# Helical minibinders against the Doc toxin

The starting design was a 76-residue minibinder directed at Doc, the death on curing toxin from Luteococcus. Every structure and outcome here was predicted by computation, and none was measured.

Target sequence: MSIVLDASMALAWCLDGSWDDGIAAVLRETAEDGALVTPLWHLEVCNAFLMAERRGRITRSQATQALAKLDGLPLEQLELDPDPSDLMQLARSHGLTAYDASYVWAASVTGCPLATRDERVRAAAVAEGIALLG

Starting binder: RRRRLSRRERRRNRRRDKRLAPRLRRLLESGRLSPAERQEATLLYYTLRGRVRNGGGDPFFQGIVRREAEEFLRRV

Computed backbone of the complex, before any changes:
């Protein structure tokens, strides 16, 4: 069974100085069974690496290496988009951005666990009865 | 701008990639890596394994990961 993966988990793989067991476990599950991402996931990840580079957290070479490693993982982009009114309701209910709400929505409609490091997204998942991984 | 690889060069690169993932796996299983090295090797291993299993992806990114993995293996 696949998992829904948000950008925060990919950033943890590439940018965190030390991993807890959850970060490592999600990588193993992604590699073994694949993971689902939203249409905006790649843009979010690219933007985060670009911002990290601009702030001097990583070099240009390190940003390119991070993207190259993520390209090797078996990720599948979801082909369906949420109804805008459903997305707005979910975001309002949990104090999320629309982007973060889209991951909660994706996990809900697929029935897949959600892999995220964002505490607000995790809290929303729990409230919605969505299983968490990581 | 990347020059196009010859057919012979692509075959050689595929063979090298197939050898790298098992070397990283064995190193991970050895218990000899520091926590930071284990983290780095884990991401490299699953990335390279994914490329071998799923048909490669972007050749530019494939080359970057291969070189990164080779450098890591030389260092440890």
């Amino acid at each position: 069974m696949s998992i829904v993966l948000d950008a925060s988990m990919a950033l943890a793989w590439c940018l965190d100085g030390s991993w807890d067991d959850g970060i490592a476990a999600v990588l193993r599950e992604t590699a073994e069974d694949g993971a689902l991402v939203t249409p905006l996931w790649h843009l979010e990840v690219c933007n985060a690496f670009l911002m990290a580079e601009r702030r001097g957290r990583i070099t240009r070479s390190q940003a390119t290496q991070a993207l190259a490693k993520l390209d090797g993982l078996p990720l599948e982009q979801l082909e369906l988009d949420p109804d805008p009114s459903d997305l707005m309701q979910l975001a309002r209910s949990h104090g999320l951005t629309a982007y973060d709400a889209s991951y909660v929505w994706a996990a809900s409609v697929t029935g897949c666990p959600l892999a995220t490091r964002d505490e607000r997204v995790r809290a929303a998942a729990v409230a919605e009865g969505i299983a968490l991984l990581g | 701008r990347r020059r196009r690889l010859s057919r012979r060069e692509r075959r050689r690169n595929r063979r090298r990639d197939k050898r790298l993932a098992p070397r990283l796996r064995r190193l991970l299983e050895s218990g000899r890596l520091s926590p930071a090295e284990r983290q780095e090797a884990t991401l490299l291993y699953y990335t390279l394994r994914g490329r071998v299993r799923n048909g490669g992806g972007d050749p530019f990114f494939q080359g970057i990961v291969r070189r990164e993995a080779e450098e890591f293996l030389r260092r440890v």

The binder sat on Doc through its second and third helices. In helix 2, Gln39 hydrogen-bonded to the backbone of target Asp16 and Trp19, and Thr42 lay against Trp19. Leu43 nestled among Doc's Trp13, Trp19, Leu27 and Lys69, while Tyr46 covered its Leu27, Arg28 and Ala31. Binder Arg49 and Arg51 formed salt bridges with target Glu32 and Asp71, respectively. From helix 3, Phe61, Ile64, Val65 and Glu68 lined the target helix running from Gln65 to Asp71.

Each round mutated the reference, meaning the best design up to that point. Mutated residues always belong to the binder.

## Around Doc's tryptophans and Lys69

Round 1 tried Leu43→Phe + Leu44→Phe + Arg51→Glu + Asp58→Gly, and the variant showed far poorer predicted binding. No reliable pose emerged. Arg51 had paired with target Asp71, so a glutamate there may have been repelled, but no single mutation could be blamed.

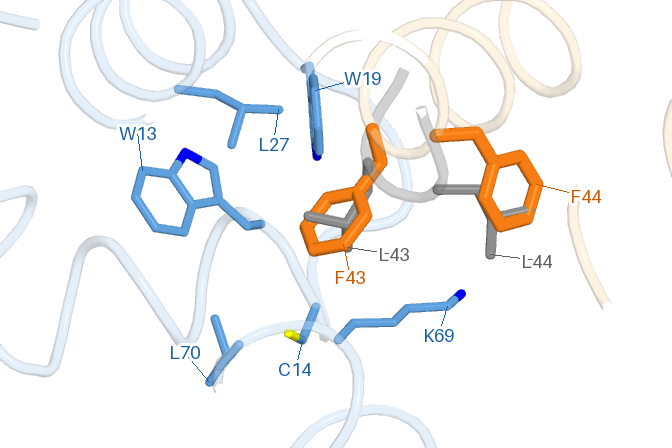
Leu43→Phe + Leu44→Phe near target Trp13, Trp19 and Lys69, with old side chains gray, new ones orange and target residues blue. Dashes in these pictures mark polar contacts in a single prediction; the discussion ignores those that don't recur across predictions.

In round 2, it seemed that Thr47→Leu + Glu68→Tyr left predicted affinity much lower. Thr47 had hydrogen-bonded to the backbone of Doc's Lys69, and Glu68 had paired with that lysine's charge. Neither replacement could make the same interaction, and the complex could not be modelled with confidence.

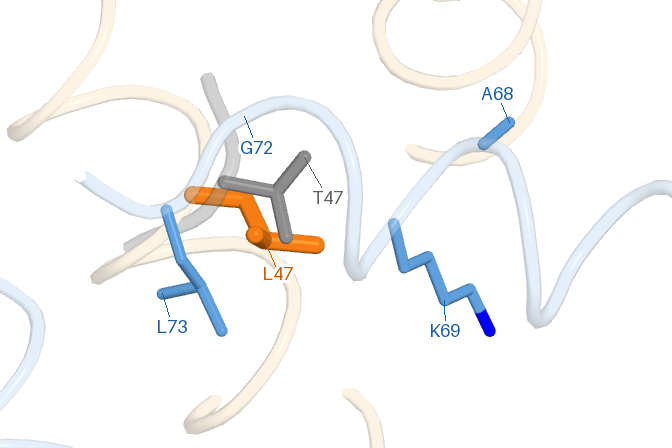
Thr47→Leu beside target Ala68, Lys69, Gly72 and Leu73.

The round 3 binder, bearing Leu43→Ile + Leu44→Pro + Asp58→Met + Glu68→Gln, was predicted to underperform the reference badly. Ile43 kept the leucine's partners, and the Met58 backbone bonded to target Asp71. However, both Pro44 and Gln68 lost touch with target Lys69, the glutamine bonding to Gln65 instead. Proline may also have distorted helix 2.

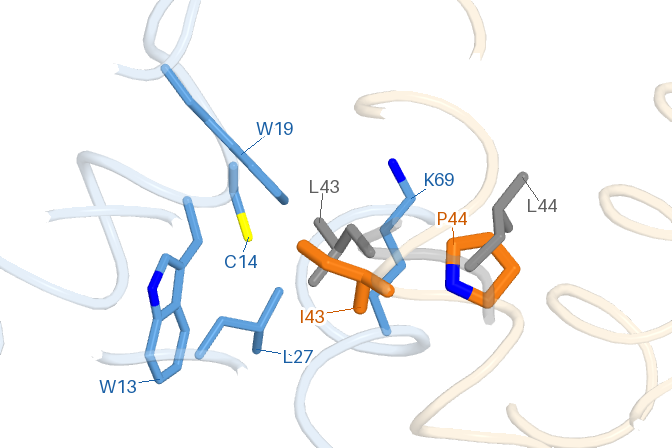
Leu43→Ile + Leu44→Pro near target Trp13, Trp19, Leu27 and Lys69.

## The faces bearing target Ala31 and Asp71

In round 4, Tyr46→Trp + Arg53→Ile was roughly binding-neutral in the prediction. Trp46 covered the tyrosine's patch and reached target Glu32, while Ile53 met Glu32 and Pro74. Binder Leu44 lost its contact with Doc's Lys69, and Thr47 its hydrogen bond there, perhaps offsetting these additions.

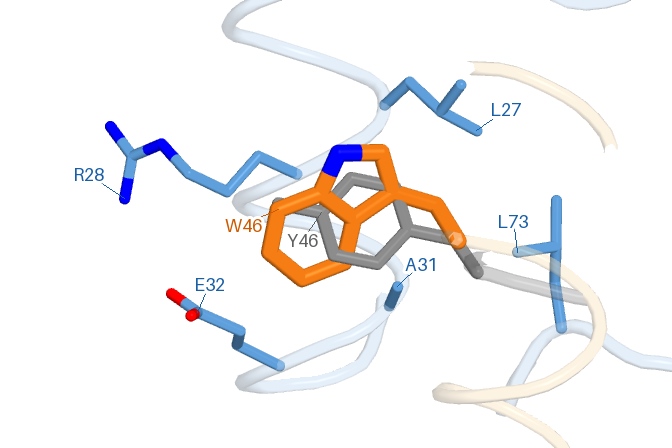
Tyr46→Trp over target Leu27, Arg28, Ala31 and Glu32.

Swapped into the reference in round 5, Gln39→Phe + Leu44→Ala + Tyr46→Ser + Phe61→Gln severely impaired modelled binding. The variant had no convincing pose. Phenylalanine could not supply Gln39's hydrogen bonds, and alanine and serine offered much less surface than the residues they replaced.

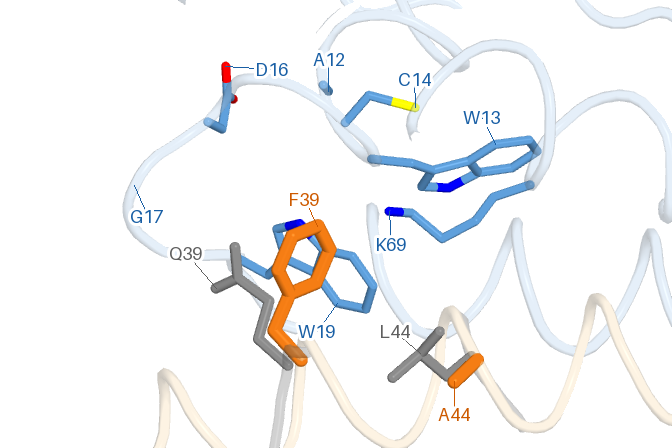
Gln39→Phe + Leu44→Ala near target Asp16, Trp19 and Lys69, with the variant laid onto the earlier design's pose.

For round 6, Arg49→Tyr + Arg53→Gln + Asp58→Glu + Phe61→Asn, the predicted affinity class was essentially unaltered. Position 49 lost its salt bridge to target Glu32, while Asn61 and the Glu58 backbone gained hydrogen bonds to target Asp71. Neither that bridge nor the ring at 61 appeared indispensable.

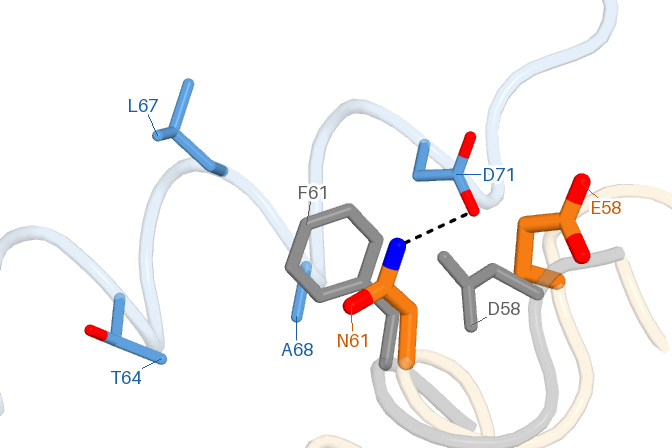
Phe61→Asn + Asp58→Glu beside target Ala68 and Asp71.

## Along binder helix 2

Round 7's Glu40→Gln + Gly50→Ala variant showed better predicted binding and became the reference. Gly50 had only grazed target Gly72, whereas the alanine methyl rested on Ala31. Binder Thr47 gained contact with target Leu73 but lost its hydrogen bond. Filling a small gap and steadying the helix was a plausible explanation. Position 40 made no lasting contact in either form, though removing its charge may have contributed.

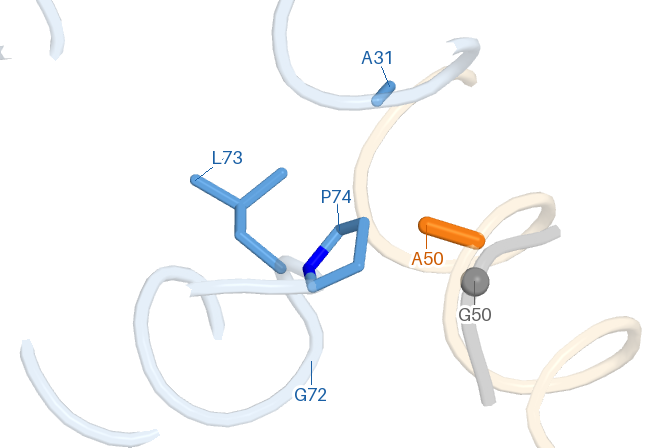
Gly50→Ala among target Ala31, Gly72, Leu73 and Pro74.

In round 8, Leu43→Thr + Asp58→Lys + Ile64→Thr + Val65→Ser appeared to leave computed affinity far lower. No dependable pose was found. Three hydrophobic side chains had become small and polar, probably weakening the packing against both Doc's tryptophans and its Ala68.

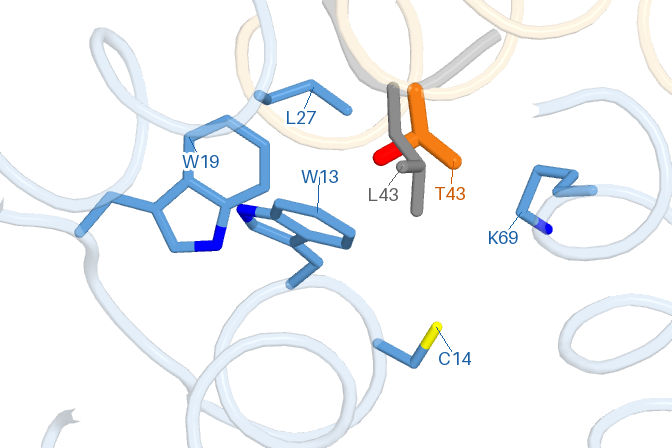
Leu43→Thr near target Trp13, Trp19 and Leu27, with the variant superposed on the earlier design's pose.

In round 9, the binder bearing Leu43→Phe + Thr47→Val + Arg49→Val + Asn54→His outperformed the reference in the prediction, and all four mutations were carried forward. Phe43 met the same target residues as the leucine, by now including Cys14, and may have filled the hollow better. Val47 lay against Doc's Lys69, Gly72 and Leu73, a nonpolar fit where threonine's hydrogen bond had already lapsed. Asn54 had merely brushed target Pro74, but His54 rested on it and bonded to the backbone of Ala31 and Glu32. Val49 gave up the Glu32 salt bridge.

Credit could not be divided among the four. The result did suggest that Phe43 alone had not caused the loss in round 1.

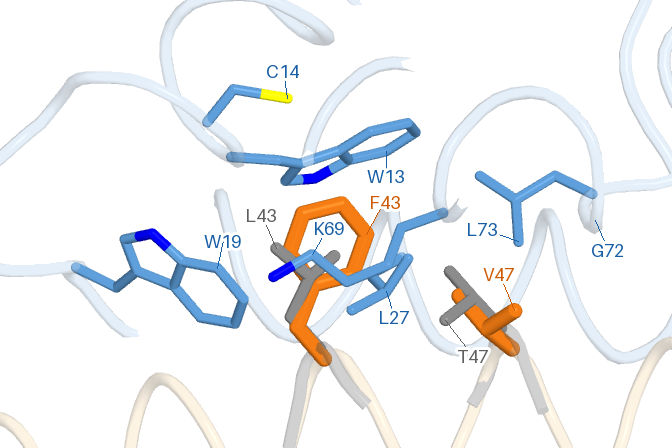
Leu43→Phe + Thr47→Val against target Trp13, Trp19, Lys69, Gly72 and Leu73.

## Binder helix 3 and its neighbors

Round 10's Phe61→Lys + Arg74→Ala was about neutral for predicted binding. Lys61 lay against target Ala68 and Asp71 as the ring had, with no salt bridge appearing. Position 74 stayed clear of the target.

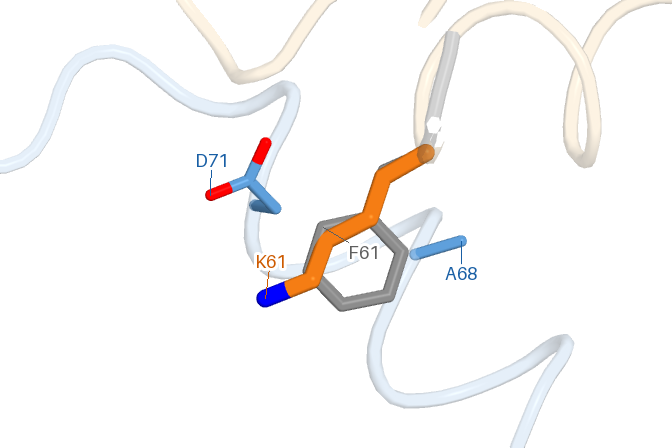
Phe61→Lys beside target Ala68 and Asp71.

Introduced in round 11, Tyr46→Gly + Glu68→Tyr sharply impaired computed binding. Gly46 left target Leu27 and Arg28 uncovered and scarcely reached Ala31. Tyr68 still touched target Gln65 but no longer engaged Lys69. Either loss could have been costly.

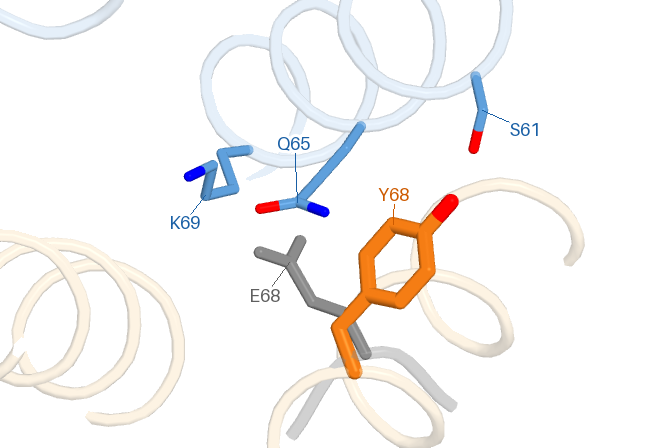
Glu68→Tyr near target Ser61, Gln65 and Lys69.

The predicted affinity class for round 12, Phe43→Leu + Gly57→Tyr + Val65→Ile + Glu68→Gln, was heavily compromised. Leu43 lost the ring's contacts with target Cys14 and Trp19, and Gln68 again lacked the Lys69 salt bridge. Ile65 kept the valine's partners. Tyr57 found none, and the neighboring Asp58 lost its backbone bond to target Asp71.

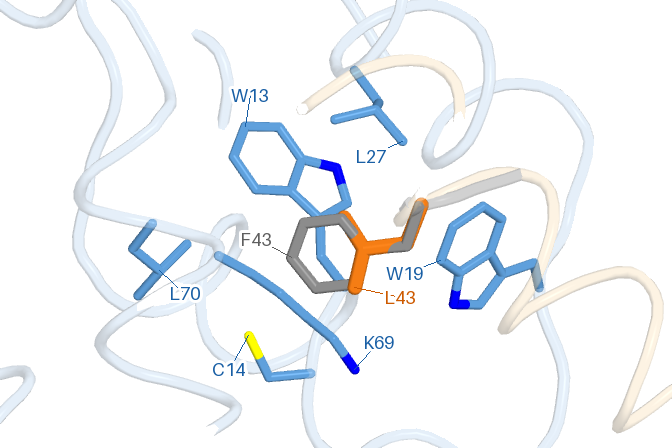
Phe43→Leu among target Trp13, Cys14, Trp19, Leu27 and Lys69.

## The binder's outer positions

In round 13, the Arg7→Pro + Arg10→Glu + Ser34→Thr + Phe61→Lys variant showed practically unchanged predicted binding. The first three positions, in helix 1 and a loop, had no steady contact with Doc before or after. Lys61 once more preserved the contacts with target Ala68 and Asp71.

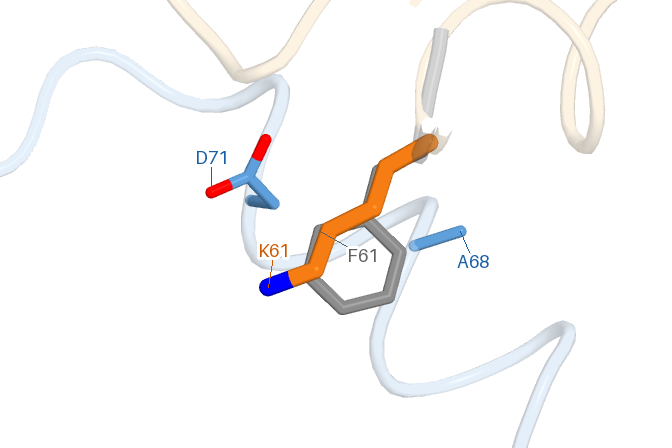
Phe61→Lys next to target Ala68 and Asp71.

Round 14's Arg10→Glu + Gly63→Ala seemed to leave modelled affinity about where it was. Neither position engaged the target. Unlike the alanine at 50, the one at 63 added no contact.

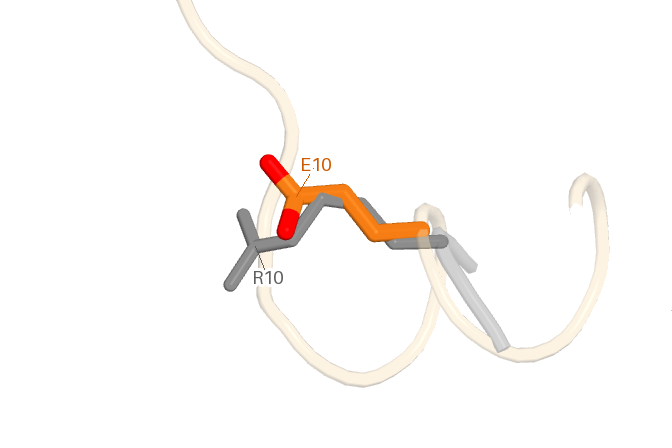
Arg10→Glu, with no target residue close enough to be drawn.

## Across the two-helix face

The round 15 binder, bearing Tyr46→Phe + Val47→Ile + Phe61→Met + Glu68→Lys, was predicted to underperform the reference. Phe46 and Met61 kept their predecessors' contacts, while Ile47 lost target Gly72. Lys68 barely reached target Gln65 and put a positive charge where an acid had paired with Lys69, making it the likeliest cause.

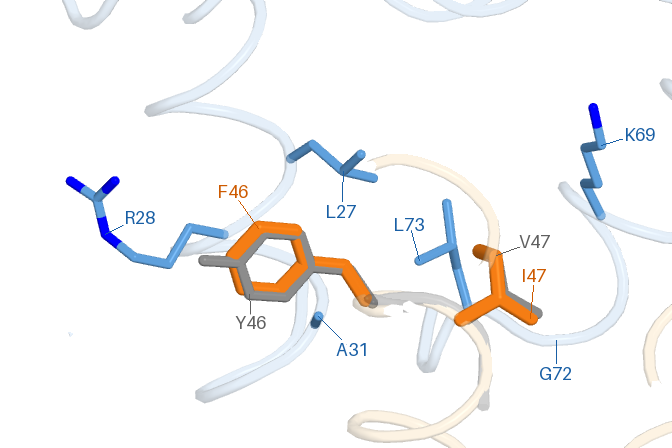
Tyr46→Phe + Val47→Ile near target Leu27, Arg28, Ala31, Lys69 and Leu73.

In round 16, Ser34→Thr + Arg51→Lys + Phe61→Val + Phe72→Leu was close to binding-neutral by prediction. Val61 held the ring's contacts, and Lys51 settled against target Gly72, which Arg51 by then only skimmed. Positions 34 and 72 stayed off the interface. New hydrogen bonds from binder Gln62 to target Ala68 and Asp71 brought no evident benefit.

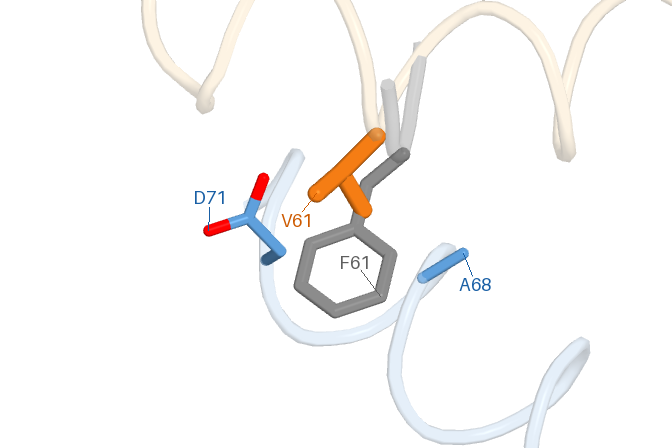
Phe61→Val beside target Ala68 and Asp71.

Placed in the reference in round 17, Gln39→Thr + Phe43→Ile + Tyr46→Arg + Ile64→Asn greatly impaired predicted binding, leaving no trustworthy pose. The set removed two aromatic rings, shortened the hydrogen-bonding residue at 39 and made a hydrophobic contact polar. Arg46 may also have been repelled by Doc's Arg28.

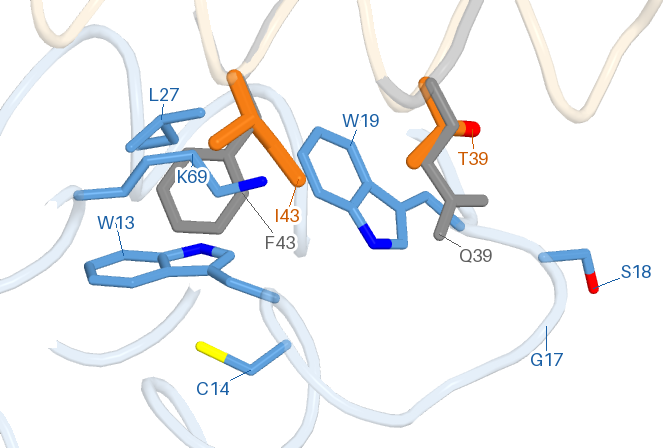
Phe43→Ile + Gln39→Thr near target Trp13, Ser18 and Trp19, with the variant overlaid on the earlier design's pose.

For round 18, Leu44→Tyr + Asp58→Gln, the computed affinity class was strongly compromised. Tyr44 still touched target Lys69, and Gln58 kept the backbone bond to Asp71 while adding some packing. Binder Glu68 no longer lay against Lys69, perhaps crowded by the tyrosine, but the contacts did not explain so large a drop.

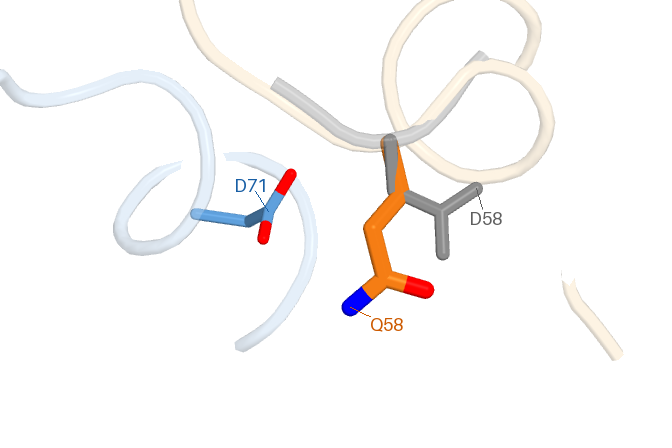
Asp58→Gln beside target Asp71.

## The complex as a whole

The best design was the round 9 reference, carrying Glu40→Gln + Leu43→Phe + Thr47→Val + Arg49→Val + Gly50→Ala + Asn54→His. Its interface was confidently modelled, and its predicted binding was far better than the starting design's.

Final binder: RRRRLSRRERRRNRRRDKRLAPRLRRLLESGRLSPAERQQATFLYYVLVARVRHGGGDPFFQGIVRREAEEFLRRV

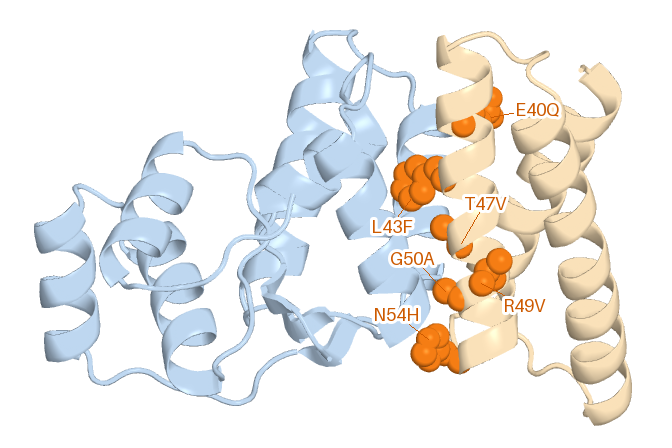
The final complex, with the target pale blue, the binder pale orange and side chains that differ from the start as orange spheres.

## What Doc wants from a binder

The predictions favored a largely hydrophobic stripe along binder helix 2: phenylalanine at 43 among the target's tryptophans, an aromatic ring at 46 over Leu27 and Arg28, valine at 47 against Lys69 and Leu73, and alanine at 50 on Ala31. At its ends, binder Gln39 and His54 hydrogen-bonded to the target backbone.

Around Doc's Ala68 and Lys69, they favored keeping binder Leu44, Ile64, Val65 and the acidic Glu68. Every variant altering one of these had poorer predicted binding, although none was changed alone. Position 61 accepted asparagine, lysine or valine, the salt bridge from 49 was expendable, and mutations away from the interface generally mattered little.

The predictions argued against small or polar residues in the hydrophobic contacts at 43, 46, 64 and 65, against proline in the middle of helix 2, and against giving up the salt bridge to the target's Lys69.